Student: How can a nanobody grip a surface where greasy side chains lie among acidic ones and exposed backbone? The target is a carrier domain-containing protein from Burkholderiaceae.

Target sequence: MKADLRSIISETACLDVPVASLSDTDDLYAVGLSSLGTIRVMLAIEEALGIEIPAELITFDLFQSIESLARMLASLKQDRRTECAPFAAMQRRE

Starting nanobody: EVQLVESGGGLVQPGGSLRLSCAASGFTFNFHMMSWVRQAPGKGLEWVAVITGLIDDTDYVDSVKGRFTISRDNAKKSLYLQMNSLRAEDTAVYYCARVRSRGSGFGNLEIVVRGQGTLVTVSS

Predicted starting complex, target first:
Amino acid sequence: MKADLRSIISETACLDVPVASLSDTDDLYAVGLSSLGTIRVMLAIEEALGIEIPAELITFDLFQSIESLARMLASLKQDRRTECAPFAAMQRRE
Amino acid sequence: EVQLVESGGGLVQPGGSLRLSCAASGFTFNFHMMSWVRQAPGKGLEWVAVITGLIDDTDYVDSVKGRFTISRDNAKKSLYLQMNSLRAEDTAVYYCARVRSRGSGFGNLEIVVRGQGTLVTVSS
């Protein structure tokens, strides 16, 4: 999970430093994460998950670090099992 | 160039097992949802299984639940389908696909890219 998340951030967030130089808890805003960067990261995450992230989870603190993003993803994995439409519901009825 | 190349199909007896593989290239594999779809002779496409990026959440069509397992290896840019307890009704061409959701969740998936397929025949 975190390795894939680091890959997304590296390709989309346009940080001032390489993501490889960051610990999981380093402040992403301090290294150049902008408003546009947060949008790009969020859209890439939503594409990978096939969902829209709930608006109540999209806070300033969410994008603080790789760790905060990873915690949000872990919570979505649990919630996804209880809320998402099952795959079979997309089958043609006939 | 975006490519998906399936392998591992063949002839197997009922109750047998096969493992399908898909090699992906030309796109950022780990950023995308992936799926197996199949087409039985003379029939339309049927969704078999889906797996997300990031958290590797999965789902299956009811007829294969408990028998098939979708998985991915992002380092190898590979998608897999382990098929156990195979039945004659599983006979089909199996396609590896990059997919996306047009809504939220697995209820409205769209194929973005599909491979050429690998034939699985389950027969005595």
């Amino acid at each position: 999970m975190k390795a894939d998340l680091r890959s997304i951030i590296s390709e989309t967030a346009c940080l001032d430093v390489p993501v490889a130089s960051l610990s999981d808890t380093d402040d992403l805003y301090a290294v150049g994460l902008s408003s546009l960067g947060t949008i790009r990261v969020m859209l890439a995450i939503e594409e990978a998950l096939g969902i829209e992230i709930p608006a109540e989870l999209i806070t300033f603190d969410l994008f603080q670090s790789i760790e905060s993003l990873a915690r949000m993803l872990a919570s979505l994995k649990q919630d996804r099992r209880t809320e998402c439409a099952p795959f079979a519901a997309m089958q043609r009825r006939e | 160039e975006v490519q998906l190349v399936e392998s591992g199909g063949g002839l197997v007896q009922p109750g047998g097992s096969l493992r399908l593989s898909c090699a992906a290239s030309g796109f950022t594999f780990n950023f995308h949802m992936m799926s197996w779809v199949r087409q039985a002779p003379g029939k339309g496409l049927e969704w078999v299984a889906v797996i997300t990026g990031l958290i590797d959440d999965t789902d299956y069509v009811d007829s294969v639940k408990g028998r098939f397992t979708i998985s991915r290896d992002n380092a190898k840019k590979s998608l897999y389908l382990q098929m156990n307890s195979l039945r004659a009704e599983d006979t089909a061409v199996y396609y590896c696909a990059r997919v996306r959701s047009r809504g939220s969740g697995f209820g409205n998936l769209e194929i973005v890219v599909r491979g050429q397929g690998t034939l699985v025949t389950v027969s005595s």

Tutor: It has to cover the nonpolar atoms while finding partners for the polar ones. Every structure and outcome here comes from a structural model, so the effects are plausible but unverified. Numbering is sequential along each chain, with no antibody scheme.

Initially, the binder's CDR1 faces target Asp4, Ser7, Ile8 and Glu11, while CDR2 covers a hydrophobic patch around target Leu49. CDR3 meets target Gly50 and joins the framework around target Phe87 and Met90.

Student: What does L54I/G105Y/F106R do? Binder Leu54 nestles among target Asp4, Leu5, Ile8, Ile45, Ala48, Leu49 and Leu73. Binder Gly105 shares a backbone hydrogen bond with target Gly50, and binder Phe106 rests on target Phe87.

Tutor: Predicted binding is essentially unchanged, and the starting design remains the current lead. The pose shifts: Ile54 gains target Met1 but loses Leu5 and Leu73, Tyr105 meets target Ile51, and Arg106 lies against target Glu83, Cys84 and Ala85. Binder Ile55 loses target Leu73 and its hydrogen bond to Lys77. Gains may offset losses.

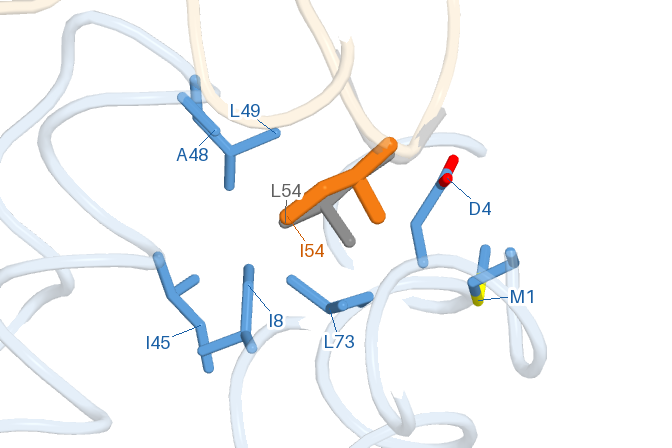
L54I beside target Met1, Ile8, Leu49 and Leu73, with the old side chain gray, the new one orange and target residues blue. Only one of the repeated predictions is pictured each time, with dashes for its possible hydrogen bonds; the text counts only contacts that most of the models share.

Student: And N30P/S101Y/G105A? Binder Asn30 hydrogen-bonds to target Asp4, while binder Ser101 and Gly105 bond to the backbone of target Gly50.

Tutor: This is a far poorer predicted binder, with no reliable placement on the target. Proline cannot donate asparagine's hydrogen bond, and larger CDR3 residues may crowd the target loop, but the effects cannot be separated.

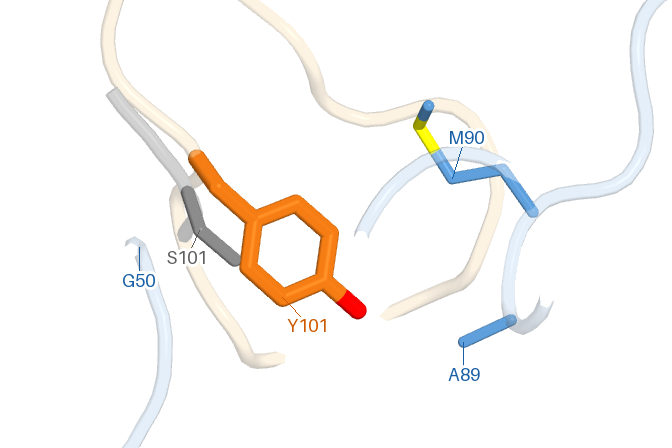
S101Y with target Gly50, Ala89 and Met90.

Student: What about H32Y alone? Binder His32 only grazes target Glu47.

Tutor: It is computed to be strongly unfavorable. No trustworthy complex emerges, and the faint original contact does not explain so large a loss.

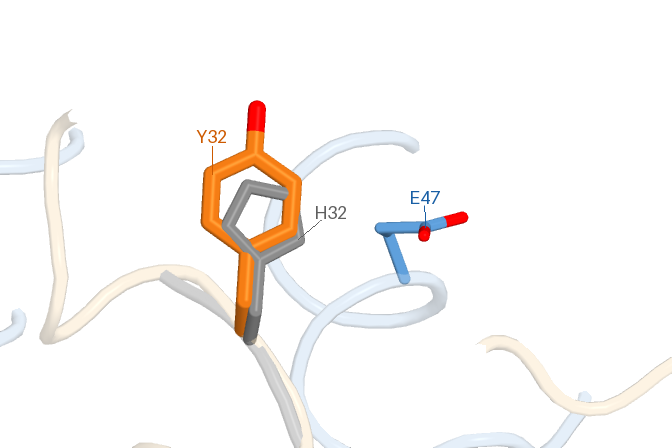
H32Y with target Glu47.

Student: How does T28Y/F31H/H32Y fare? Binder Thr28 has no consistent contact, Phe31 lies against target Ser7, Ile8 and Glu11, and binder His32 again skims target Glu47.

Tutor: Predicted binding is improved, and all three changes enter the current lead. Tyr28 leans on target Glu11 and hydrogen-bonds to it. His31 keeps phenylalanine's contacts and adds a hydrogen bond to target Ser7, while Tyr32 settles against target Glu47. Polar rings plausibly suit these helices by offering both surface and hydrogen bonding. No single change earns the credit, but Tyr32's effect evidently depends on its neighbors.

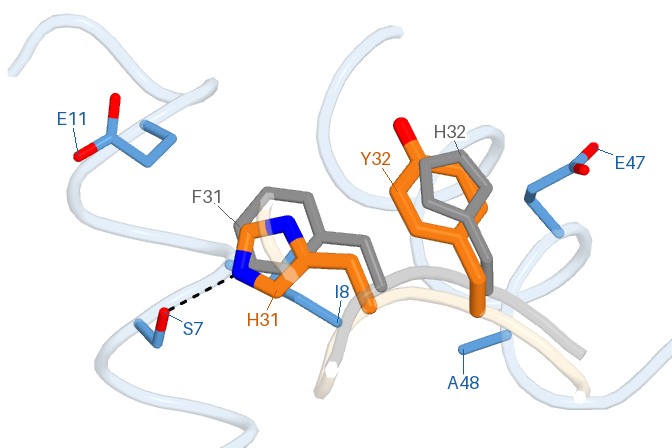
F31H/H32Y with target Ser7, Ile8, Glu11, Glu47 and Ala48.

Student: From that lead, what does Y28T/Y32H/S104G do? Binder Tyr28 engages target Glu11, Tyr32 touches target Glu47, and Ser104 hydrogen-bonds to the backbone of target Glu52.

Tutor: It is predicted to weaken binding. Thr28 keeps the hydrogen bond without the ring's packing, His32 hardly reaches target Glu47, and Gly104 merely brushes target Gly50 and Ile51. Binder Trp47 also loses target Met90. Reduced packing and the missing serine hydroxyl could both contribute.

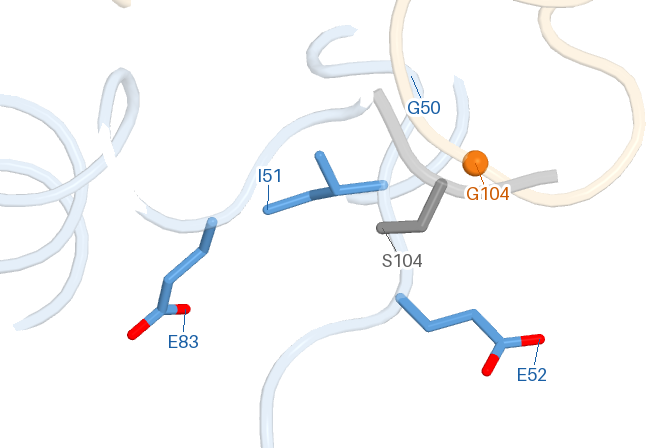
S104G with target Gly50, Ile51, Glu52 and Glu83.

Student: And Y28L/V50I/R100S? Binder Tyr28 bonds to target Glu11, Val50 touches target Phe87, and Arg100 is at the fringe of target Glu47.

Tutor: Predicted binding is greatly reduced, and the binder's position becomes uncertain. Leucine cannot hydrogen-bond through its side chain, isoleucine adds bulk, and serine removes a positive charge near an acid. Any of these might be responsible.

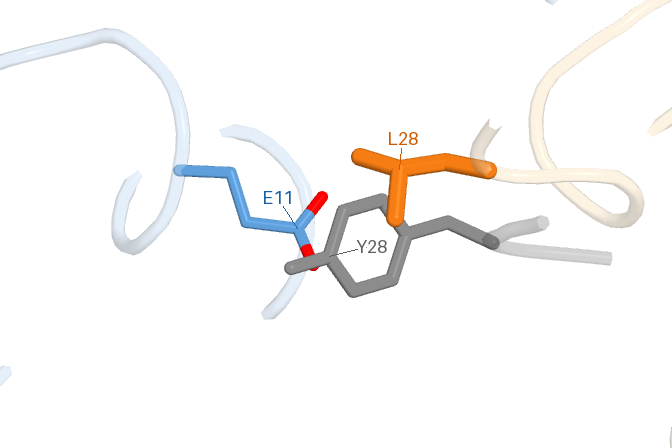
Y28L with target Glu11.

Student: What happens with G53L? Binder Gly53 makes a backbone-to-backbone hydrogen bond with target Ala48.

Tutor: The change is computed to be highly unfavorable, leaving no dependable pose. The backbones approach closely here, so leucine probably needs more room than is available.

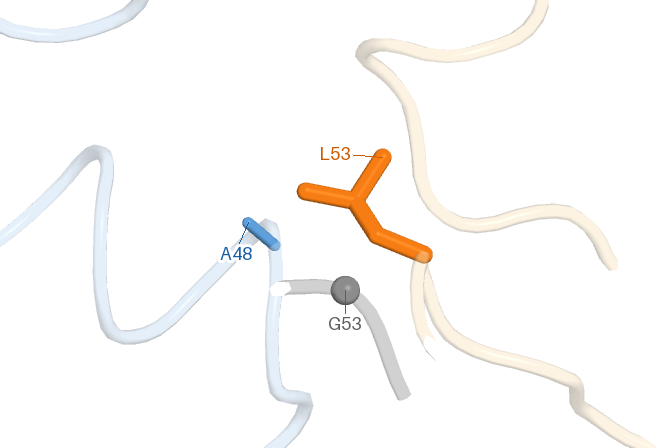
G53L with target Ala48.

Student: What about S104Y, at the binder serine that bonds to the backbone of target Glu52?

Tutor: That gives a poorer predicted binder. Tyr104 finds no lasting contact, binder Gly105 loses its bond to target Gly50, and binder Phe106 leaves target Phe87. Tyrosine holds its hydroxyl much farther out than serine, which may both miss the target backbone and unsettle CDR3.

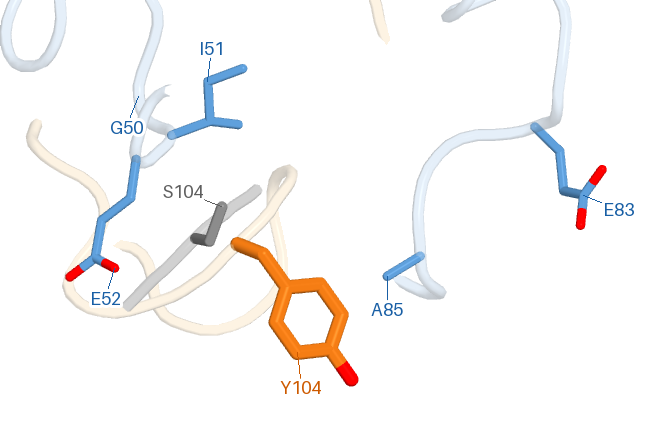
S104Y with target Gly50, Ile51, Glu52, Glu83 and Ala85.

Student: And N30V, where binder Asn30 hydrogen-bonds to target Asp4?

Tutor: Predicted binding is reduced. Val30 touches target Asp4 but offers its carboxylate no donor. Binder His31 trades target Ser7 for hydrogen bonds with target Glu11 and the Ala48 backbone, while binder Tyr28 loses its bond to Glu11. Asparagine may help hold CDR1 in register.

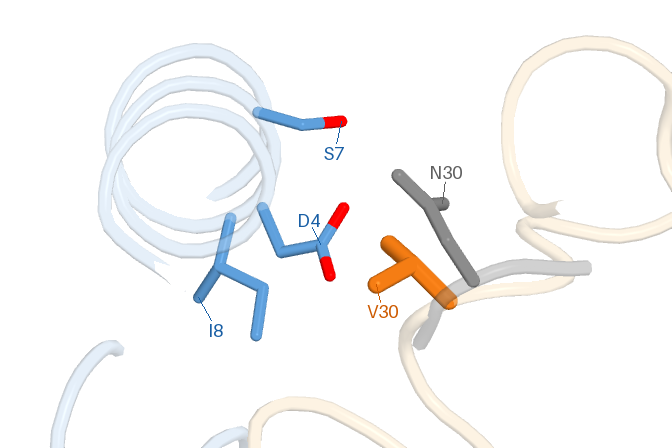
N30V with target Asp4, Ser7 and Ile8.

Student: What does H31F do? Binder His31 contacts target Ser7, Ile8 and Glu11, hydrogen-bonding to the serine.

Tutor: It is predicted to weaken binding sharply, and no convincing complex forms. This isolates histidine's value in the current lead. A likely reason is that its ring nitrogens can partner the target's hydroxyl, which phenylalanine cannot do.

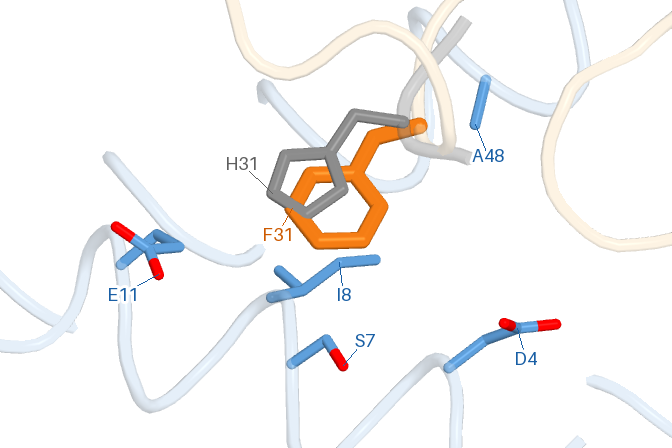
H31F with target Asp4, Ser7, Ile8, Glu11 and Ala48.

Student: How about Y28R/H31K/G103S? Binder Tyr28 and His31 bond to target Glu11 and Ser7, respectively, and binder Gly103 just brushes target Gly50.

Tutor: The combination is computed to be very unfavorable, with no credible pose. Positive charge near the target's acids is apparently not enough. Flexible chains may replace the rings poorly, or serine may restrict a turn that glycine allows.

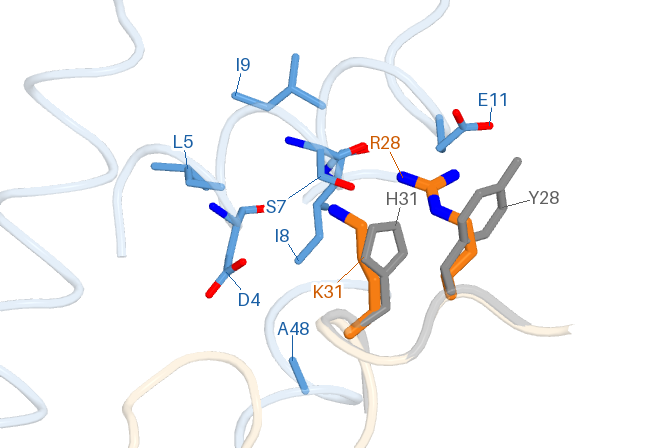
Y28R/H31K laid onto the earlier design's pose, with target Asp4, Ser7, Ile8 and Glu11.

Student: What about G53A, at the binder glycine whose backbone bonds to target Ala48?

Tutor: It is predicted to strengthen binding and joins the current lead. Ala53 keeps the backbone bond and adds packing against target Ala48, although binder Ser101 loses its hydrogen bond to target Gly50. A methyl group seems to fill a space too small for leucine, so one oversized substitution need not rule out a position.

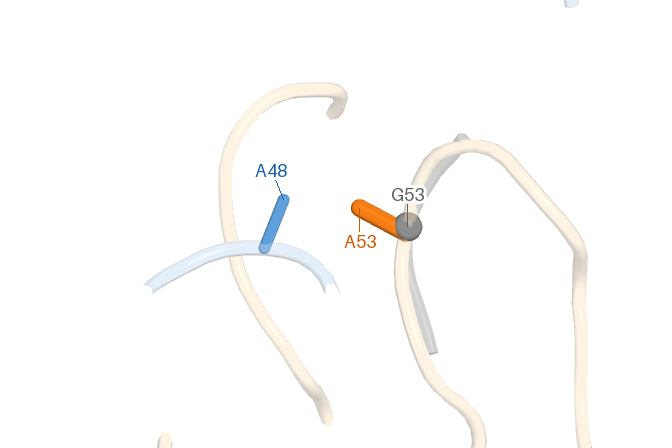
G53A with target Ala48.

Student: With that carried forward, what does Y28S do? Binder Tyr28 both rests on and hydrogen-bonds to target Glu11.

Tutor: Predicted binding is about the same, so the current lead keeps tyrosine. Ser28 retains the hydrogen bond without the packing, suggesting that the ring is dispensable here when a hydroxyl still reaches the acid.

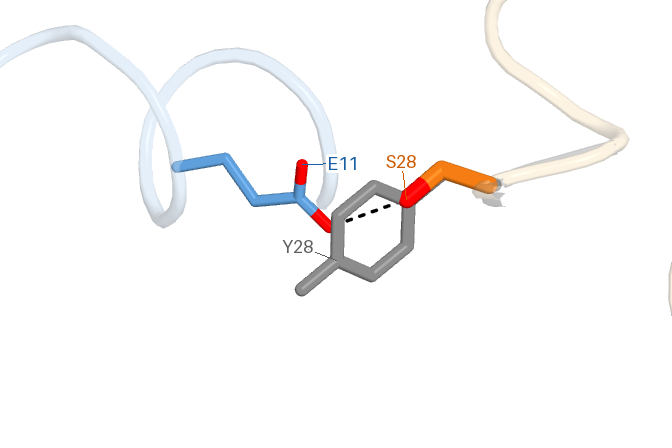
Y28S with target Glu11.

Student: And N30F? Binder Asn30 now sits against target Asp4 as well as bonding to it.

Tutor: This is a much poorer predicted binder, whose placement is unresolved. Like valine, phenylalanine lacks a side-chain donor, and its greater bulk may add crowding.

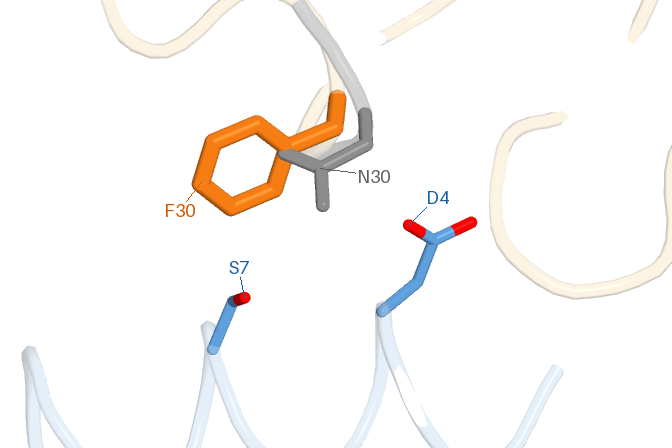
N30F with target Asp4 and Ser7.

Student: What does T52I do, given that binder Thr52 touches target Leu49?

Tutor: Predicted binding is greatly reduced. Ile52 keeps that contact and reaches target Arg80, but binder Trp47 loses target Phe87, and binder Ser104 loses its bond to target Glu52. The larger, nonpolar side chain may disturb neighboring parts of the interface, though its own contacts do not explain the size of the loss.

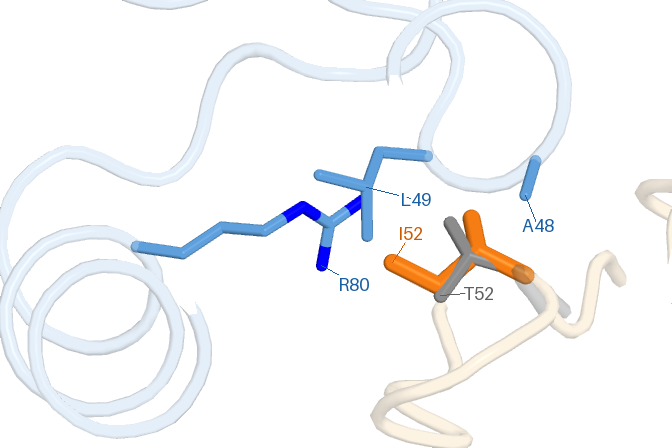
T52I with target Ala48, Leu49 and Arg80.

Student: How does Y28S/Y32N/R100S fare? Binder Tyr28 engages target Glu11. Binder Tyr32 lies against target Glu47, with which binder Arg100 now forms a salt bridge.

Tutor: It is computed to be strongly unfavorable and yields no reliable arrangement. Since Y28S alone is tolerated, suspicion falls on removing the ring and the positive charge beside target Glu47, though their shares are unknown.

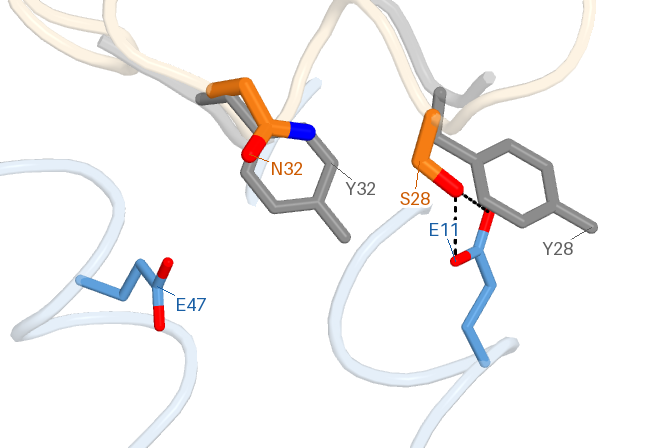
Y28S/Y32N with target Glu11 and Glu47.

Student: And H31F/Y32H/A53G? Binder His31 bonds to target Ser7, Tyr32 contacts target Glu47, and Ala53 fits against target Ala48.

Tutor: Together they are predicted to weaken binding greatly, leaving the pose in doubt. This agrees with the separate evidence for His31 and Ala53. Only Tyr28 now differs from the start, and it appears unable to sustain the improvement alone.

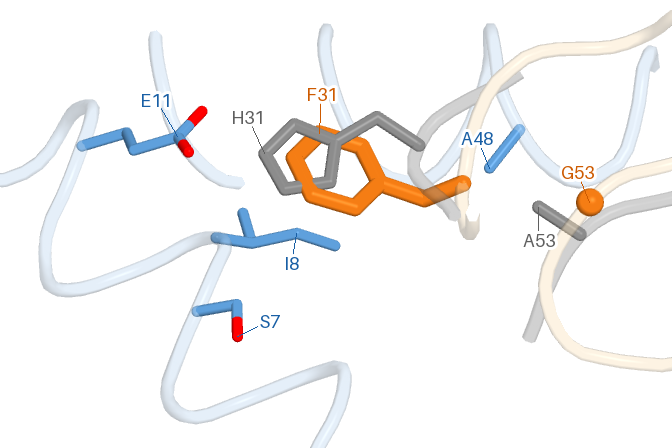
H31F/A53G with target Ser7, Ile8, Glu11 and Ala48.

Student: Which design comes out best overall?

Tutor: The one carrying T28Y/F31H/H32Y/G53A. It is a far better predicted binder than the start, with moderate confidence in its modelled interface.

Final sequence: EVQLVESGGGLVQPGGSLRLSCAASGFYFNHYMMSWVRQAPGKGLEWVAVITALIDDTDYVDSVKGRFTISRDNAKKSLYLQMNSLRAEDTAVYYCARVRSRGSGFGNLEIVVRGQGTLVTVSS

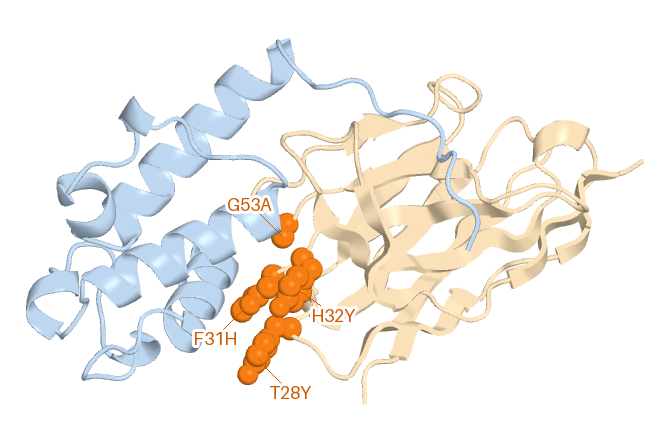
The final complex, with the target pale blue, the binder pale orange and side chains that differ from the start as orange spheres.

Student: So what does this target want from a binder?

Tutor: The predictions favor hydrophobic contacts bordered by well-fitted polar groups. Binder Leu54 and Ile55 cover the patch around target Leu49 and Leu73, while binder Trp47, Val50, Phe106 and Leu109 surround target Phe87. Binder Asp57 and Arg100 form salt bridges with target Arg80 and Glu47, respectively. These roles rest on modelled contacts, since none of those residues is changed alone.

In CDR1, the predictions favor a hydroxyl at 28 for target Glu11, asparagine at 30 for target Asp4, and histidine at 31 for target Ser7, with tyrosine at 32 only alongside that histidine. Elsewhere they prefer compact residues: threonine at 52, alanine at 53, and serine at 104 for the target backbone. They argue against nonpolar replacements at binder positions 30 and 31, larger side chains at 52, 53 and 104, and stripping away both partners of target Glu47.